A tryptophan, with its broad aromatic ring, is the landmark of the surface considered here. It sits in a helix of the target, a DUF3576 domain-containing protein from Alphaproteobacteria. The binder is a nanobody (VHH) of 122 residues.

Target sequence: MLGSGPRATAPDAGIGVNAFLWRASLDTLSFMPLEQIDPFGGVIITDWYANPEAPEERFKATVYVLDSRLRADALSVQLFRQARNPSTGDWTDVVVDQGTRIQVENAILTRARQMRISQLPGS

Starting nanobody: EVQLVESGGGLVQAGGSLRLFCAASGFTISDAFMAWLRQAPGKRREWVAMITDDGRTSYADSVKDRFTISRDNAKNTVSLQMNSLKPEDTAIYFCAAIGENPEDDSSLYVHWGQGTQVTVSS

Folding the sequences together gives this model.
């Protein structure tokens, strides 16, 4: 009917973020409170989370999804860990085991691949 | 045809409030992540607020506690309540829908609205 005005919208486009990795990251980290979710940068930032059974430690994660393809090198996880000094109540940074970061990355990748398989035709 | 149409922009005095709306047509927002971005004169488009398909929200630090994003899946709309407005909030505000690419199911895809002007005077 009316096409009199110019269309000012940006062209629709894919962004450089794999959808299965993105969704799998959100699902895998869903037990943690989320501080920032930025699909344009491919960034998910959690807030600090402490397991109720170990309240003297807390963890924070930053996840980057860096490619539109489902690939292991398209996923980067940065983990932060703090421990509470029982004498002062202050939180101090502690080292995160490299195996923990790898386990989180592998959990996201596995979930992303499962999500992709579940969407294939003929299931 | 997929369209996002923003409304509710205008001129408002600092300290005031404004509510933006984004109406979607040609698709259902219930499965999409919805976002508001803004672009001030001479600056790059910046992310403002995001709401997931299941209702989790996230905000840029500059607007946290002043802005609230909401979705109404029944009306196929998203809104941005903006309180305690400051002159630095002056920008064109864009609604965006983020989901799977309809032609390539491996990447996120963005539909953009055309934007609505918000001007905050001192």
């Amino acid at each position: 009917m009316l096409g009199s005005g110019p269309r000012a919208t940006a062209p629709d486009a894919g962004i450089g973020v794999n959808a299965f990795l993105w969704r799998a990251s959100l699902d895998t980290l869903s037990f943690m409170p989320l501080e920032q979710i930025d699909p344009f940068g491919g960034v998910i930032i959690t807030d600090w989370y402490a397991n109720p059974e170990a309240p003297e430690e807390r963890f924070k994660a930053t996840v980057y999804v860096l490619d539109s393809r489902l690939r292991a090198d398209a996923l980067s996880v940065q983990l932060f860990r703090q421990a509470r000094n029982p004498s002062t109540g202050d939180w101090t940074d502690v080292v995160v085991d490299q195996g923990t970061r790898i386990q989180v990355e592998n959990a996201i990748l596995t979930r992303a691949r499962q999500m992709r398989i579940s969407q294939l035709p003929g299931s | 045809e997929v369209q996002l149409v923003e409304s509710g922009g205008g001129l408002v005095q600092a300290g005031g409030s404004l509510r933006l709306f984004c109406a979607a047509s040609g698709f259902t927002i219930s499965d999409a992540f919805m976002a508001w971005l803004r672009q001030a004169p001479g600056k790059r488009r910046e992310w403002v607020a995001m709401i997931t398909d299941d209702g989790r929200t996230s905000y840029a630090d500059s607007v946290k506690d002043r802005f609230t994003i909401s979705r109404d899946n029944a009306k196929n709309t998203v809104s941005l309540q903006m309180n305690s407005l400051k002159p630095e909030d002056t920008a064109i505000y864009f609604c965006a829908a983020i989901g799977e690419n309809p032609e390539d199911d491996s990447s996120l895809y963005v539909h953009w609205g055309q934007g609505t002007q918000v001007t905050v005077s001192s």

Numbering runs sequentially along each chain, with no antibody scheme, making that tryptophan target W22. All structures and binding effects are computed, and only experiments could confirm them. Each candidate makes replacements in the parent, the best binder so far, and is compared with it.

## Candidate 1: D105T + L108A

Both replacements fall in CDR3. The starting nanobody has no reliable placement on the target, so its contacts are unknown. Adding D105T + L108A is predicted to weaken binding. This candidate cannot be placed either, so no contact explains the loss.

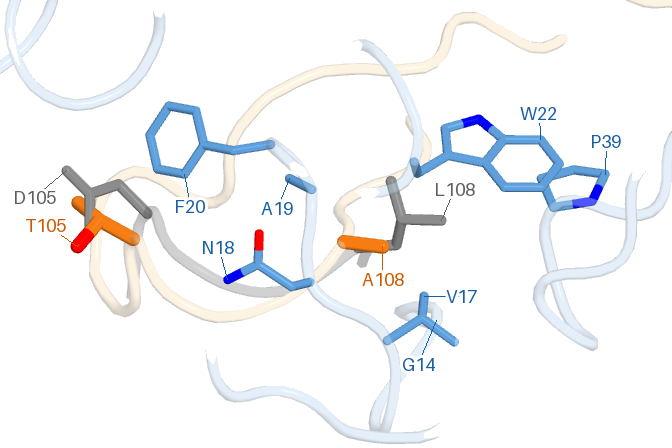
L108A + D105T near target V17, A19 and W22, with old side chains gray, new ones orange and target residues blue. Here and below, any dashes link polar atoms that lie close in one sampled model; a bond that most other predictions lack is treated as absent in the text.

## Candidate 2: L108D + Y109F

In CDR3, a leucine becomes acidic and a tyrosine loses its hydroxyl; neither has known partners. As a result, predicted affinity is lost. The docking stays uncertain, and the effects cannot be separated.

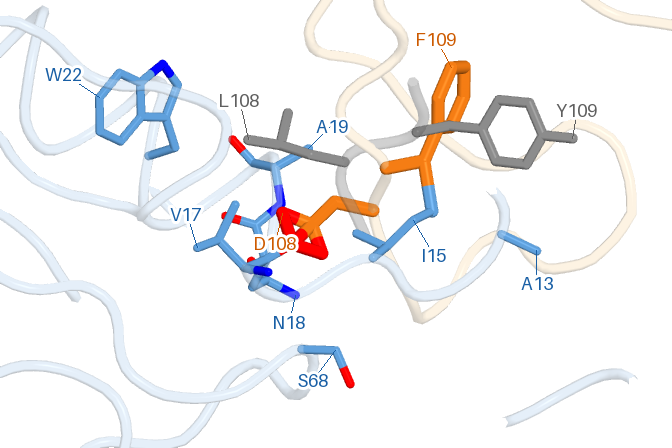
L108D + Y109F, with target A13, I15, V17 and W22.

## Candidate 3: R56T + I98Y

CDR2 gives up a positive charge and CDR3 gains an aromatic ring, again at positions without assigned contacts. With R56T + I98Y, the binder is expected to hold the target less firmly. No dependable complex emerges to show why.

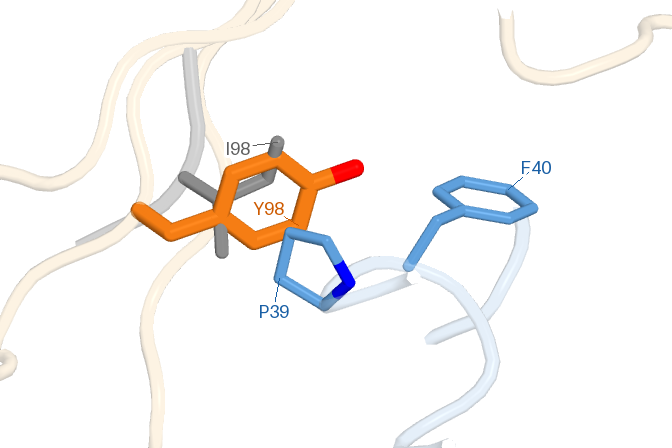
I98Y, with target P39 and F40.

## Candidate 4: F33K + S107Q

Lysine displaces a CDR1 phenylalanine, and glutamine a CDR3 serine, both with unknown partners. Adding the pair should weaken modelled binding. The binder's position remains unresolved, as does the cause.

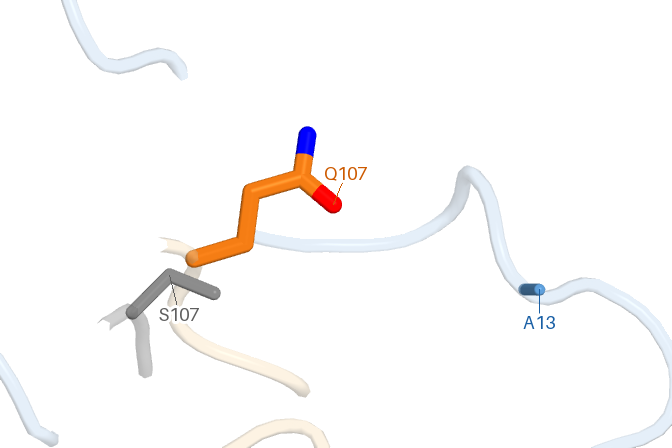
S107Q near target A13, with the old binder laid onto the new pose.

## Candidate 5: S58Y + H111N

A CDR2 serine grows into tyrosine and a CDR3 histidine becomes asparagine, with no established contacts to go on. As a result, predicted affinity is essentially neither gained nor lost. Placement is still doubtful, and the parent stays.

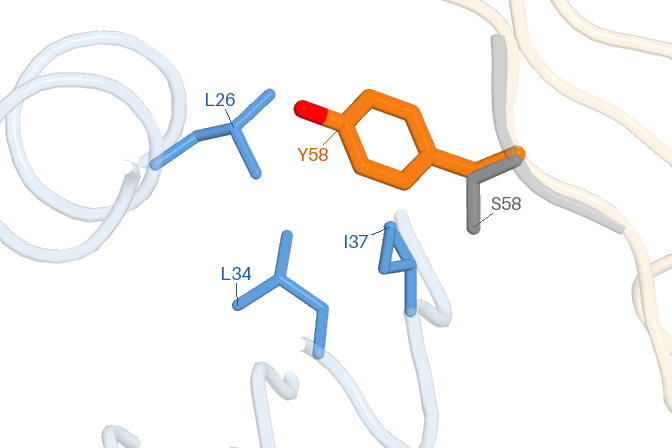
S58Y near target L26, L34 and I37, with the old binder laid onto the new pose.

## Candidate 6: D105L

A CDR3 aspartate with no known partner turns hydrophobic. With D105L, the binder is predicted to grip less firmly. Losing the charge may be unfavorable, which would also fit candidate 1, but there is no trustworthy geometry to check.

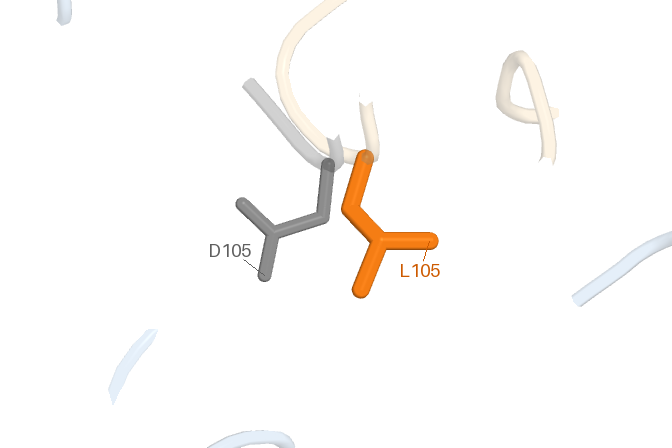
D105L, with no target residue close enough to draw.

## Candidate 7: D53E + L108K

A CDR2 acid lengthens and the CDR3 leucine becomes positively charged; their original contacts are undetermined. Adding D53E + L108K is expected to make binding weaker. The new model is too uncertain to supply a reason.

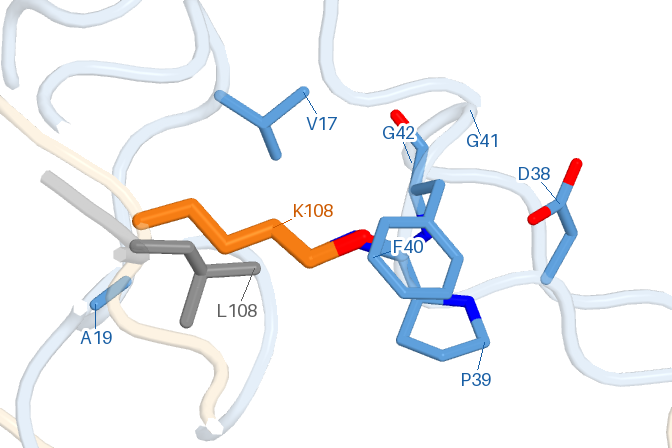
L108K, with target V17, A19, D38, P39 and F40.

## Candidate 8: R56Q + Y109P

CDR2 loses an arginine while CDR3 takes a backbone-restricting proline, both at positions without defined partners. As a result, computed affinity falls. The complex is again unsettled, and the starting nanobody remains the parent.

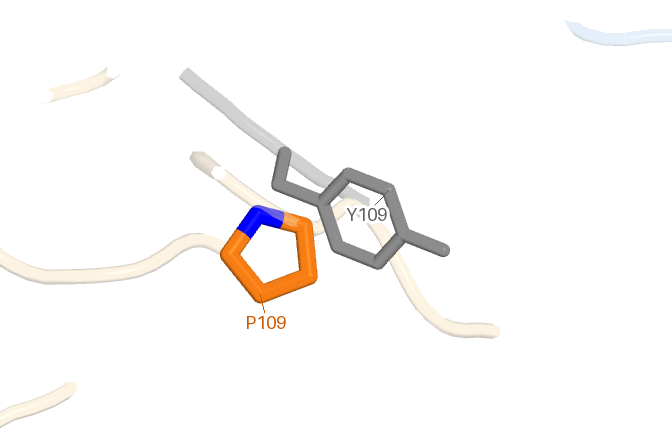
Y109P, with the old binder laid onto the new pose and no target residue close enough to draw.

## Candidate 9: I98V + G99L

Early in CDR3, where contacts are unassigned, isoleucine shrinks by one carbon and a flexible glycine becomes leucine. With I98V + G99L, the binder is predicted to hold the target more firmly, and it becomes the parent.

The complex now has a credible arrangement. Binder V98 rests against target P39, a good nonpolar match, while L99 has no consistent partner. Valine may fit the space better, or leucine may restrict the loop's motion; neither can be credited alone.

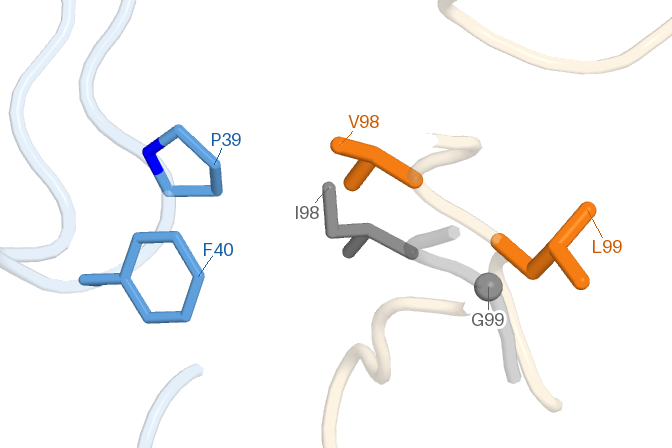
I98V + G99L, with target P39 and F40.

## Candidate 10: S58V + V110N

In CDR2, S58 hydrogen-bonds to the backbone of target E35. In CDR3, V110 lies against target I15 and F40. Adding S58V + V110N is predicted to make binding far weaker.

Reliable docking disappears. Valine has no hydroxyl for the hydrogen bond, and asparagine brings a polar amide to a greasy patch, so either could be responsible.

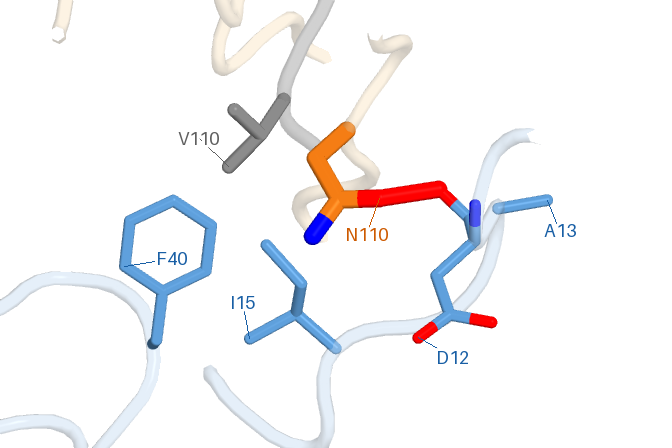
V110N, with target D12, A13, I15 and F40.

## Candidate 11: F33W + D104M

F33 in CDR1 leans on R23 and L26 of the target helix, whereas D104 in CDR3 makes no lasting contact. As a result of F33W + D104M, predicted affinity is lost.

The placement becomes uncertain. Tryptophan may be too bulky beside the helix, although removing the loop's charge could also matter.

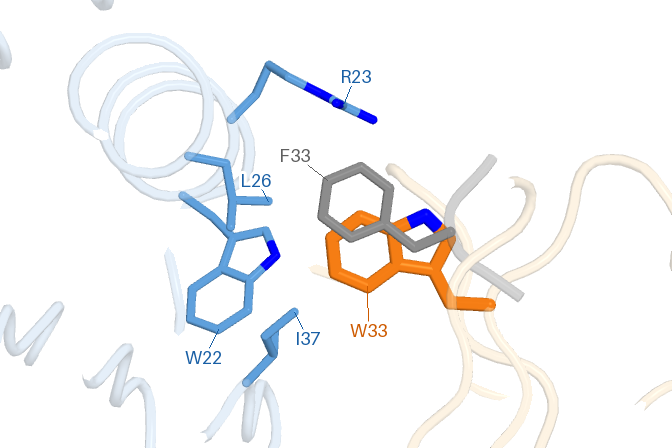
F33W, with target W22, R23, L26 and I37.

## Candidate 12: Y109P

Y109 in CDR3 only grazes target A13. With Y109P, the binder is expected to hold the target much less firmly.

The model loses its defined arrangement, which so slight a contact hardly explains. Proline may distort the backbone at neighboring binder L108, which hydrogen-bonds to the target's main chain.

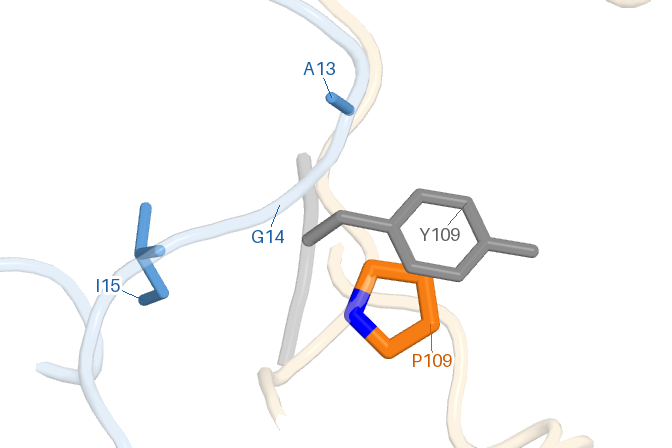
Y109P, with target A13, G14 and I15.

## Candidate 13: Y109N

The same tyrosine, brushing target A13, now becomes a small amide. Adding Y109N should make computed binding much weaker.

Again the binder cannot be placed, so proline's rigidity cannot be the whole story at this position. Both replacements remove the aromatic ring, which may support the shape of CDR3.

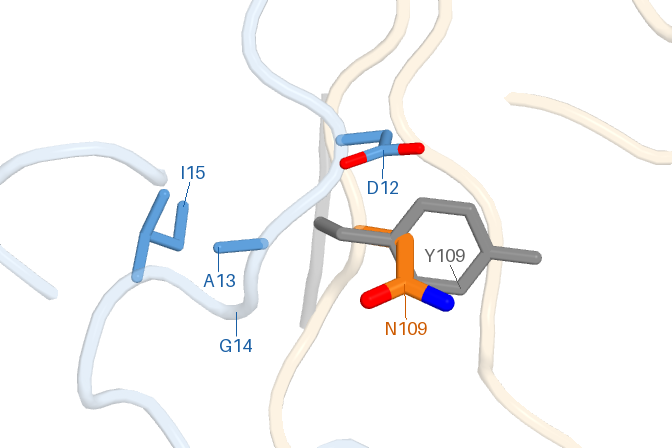
Y109N, with target D12, A13, G14 and I15.

## Candidate 14: L108I

L108 in CDR3 nestles among target I15, V17, A19 and W22, and its backbone hydrogen-bonds with those of I15 and V17. As a result of L108I, a great deal of predicted affinity is lost.

No convincing complex remains. Isoleucine is equally large and similarly hydrophobic, but it branches nearer the backbone, which plausibly upsets both the fit and the hydrogen bonds. The earlier alanine, aspartate and lysine variants are consistent with a preference for leucine, though each came with another replacement.

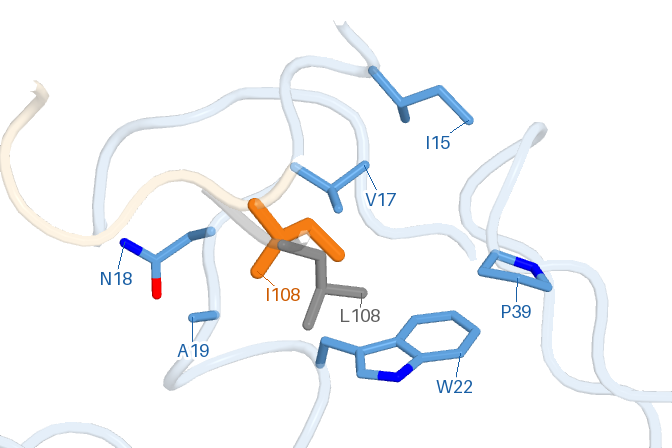
L108I, with target I15, V17, A19 and W22.

## Candidate 15: F33L + S107R

Binder F33 contacts target R23 and L26, and S107 in CDR3 hydrogen-bonds to the backbone of target I15. With F33L + S107R, the binder is predicted to grip more firmly, and both replacements carry forward.

L33 now meets target I37, an aliphatic pairing, and R107 lies along target G14 and S68. Elsewhere, binder R56 gains hydrogen bonds to the backbone of target L26 and L29, and binder Y109 settles against target G14. The smaller leucine may let CDR2 approach, or the long arginine may add useful surface; their contributions are not separated.

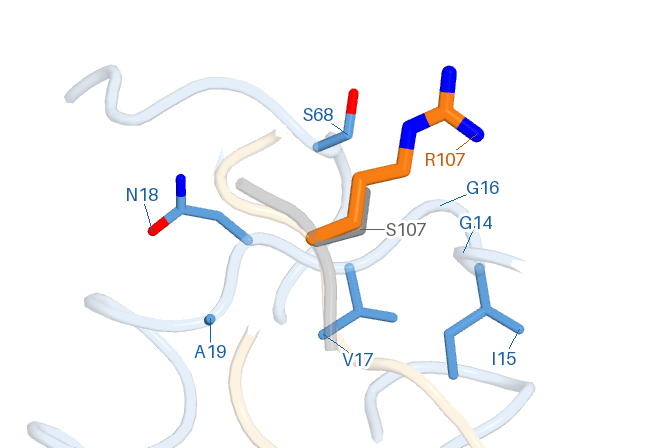
S107R, with target G14, I15, N18 and S68.

## Candidate 16: N101G

N101 in CDR3 has no persistent contact with the target. Adding N101G is predicted to make binding tighter, and this candidate becomes the parent.

Glycine has no steady partner either, but adjacent binder E100 gains a hydrogen bond to target Q119. Its backbone freedom may let the loop settle differently. The gain comes even though binder D53 moves near the like-charged target D27, and the backbone of binder W112 loses its hydrogen bond to target D12.

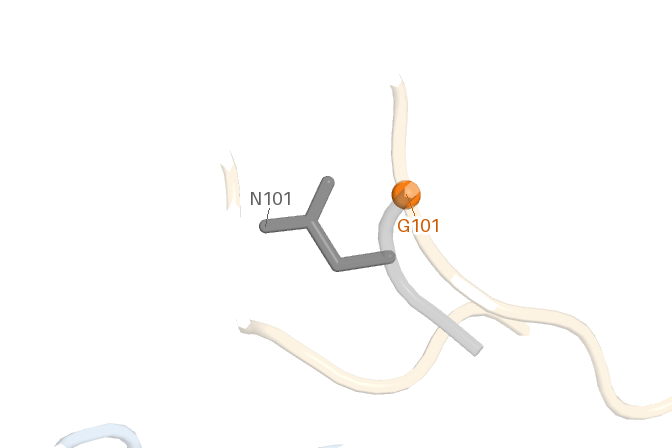
N101G, with no target residue close enough to draw.

## Candidate 17: V110Y

In this parent, V110 in CDR3 sits against target F40. As a result of V110Y, predicted affinity is lost.

Tyrosine reaches target I15, P39 and F40, but the binder's framework W47 loses contact with P39. The larger ring probably disturbs existing packing, so touching more of the target need not help.

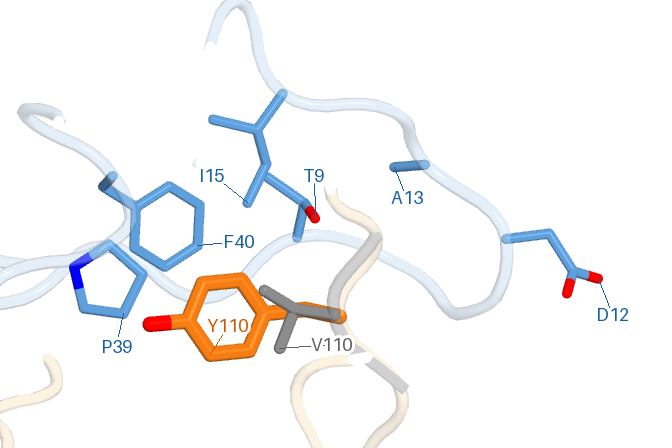
V110Y, with target I15, P39 and F40.

## The resulting design

The best design overall is candidate 16, carrying F33L + I98V + G99L + N101G + S107R. Its predicted binding is far better than that of the starting nanobody, though confidence in the modelled interface is only moderate.

Final sequence: EVQLVESGGGLVQAGGSLRLFCAASGFTISDALMAWLRQAPGKRREWVAMITDDGRTSYADSVKDRFTISRDNAKNTVSLQMNSLKPEDTAIYFCAAVLEGPEDDSRLYVHWGQGTQVTVSS

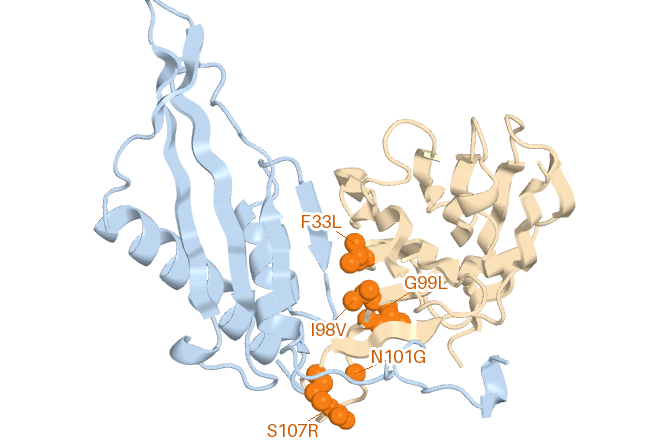
The whole final complex, with the target pale blue, the binder pale orange and side chains that differ from the start as orange spheres.

## What this target wants

The predictions favor leucine at binder position 108, fitted against target W22 and its nonpolar neighbors, with its backbone paired to target I15 and V17. Nearby, they favor keeping tyrosine at 109 and a compact hydrophobic valine at 110. Target I37, P39 and F40 offer another nonpolar patch, covered by binder L33, W47, M50, V98 and V110.

Polar contacts complete the modelled interface, though none is tested alone. Binder R56 and S58 hydrogen-bond to the target backbone, binder D53 forms a salt bridge with target R23, and binder E100 and S106 bond to target Q119 and N18, respectively. Away from direct contact, glycine is favored at binder position 101. V98 with L99, and L33 with R107, are supported only as pairs.

In the binder, the predictions argue against isoleucine at 108, proline or asparagine at 109, and tyrosine at 110. Less directly, paired replacements warn against charge at 108, a polar side chain at 110, and tryptophan or lysine at 33. They favor closely fitting hydrophobic side chains over added bulk, on a CDR3 that can still pair its backbone with the target's.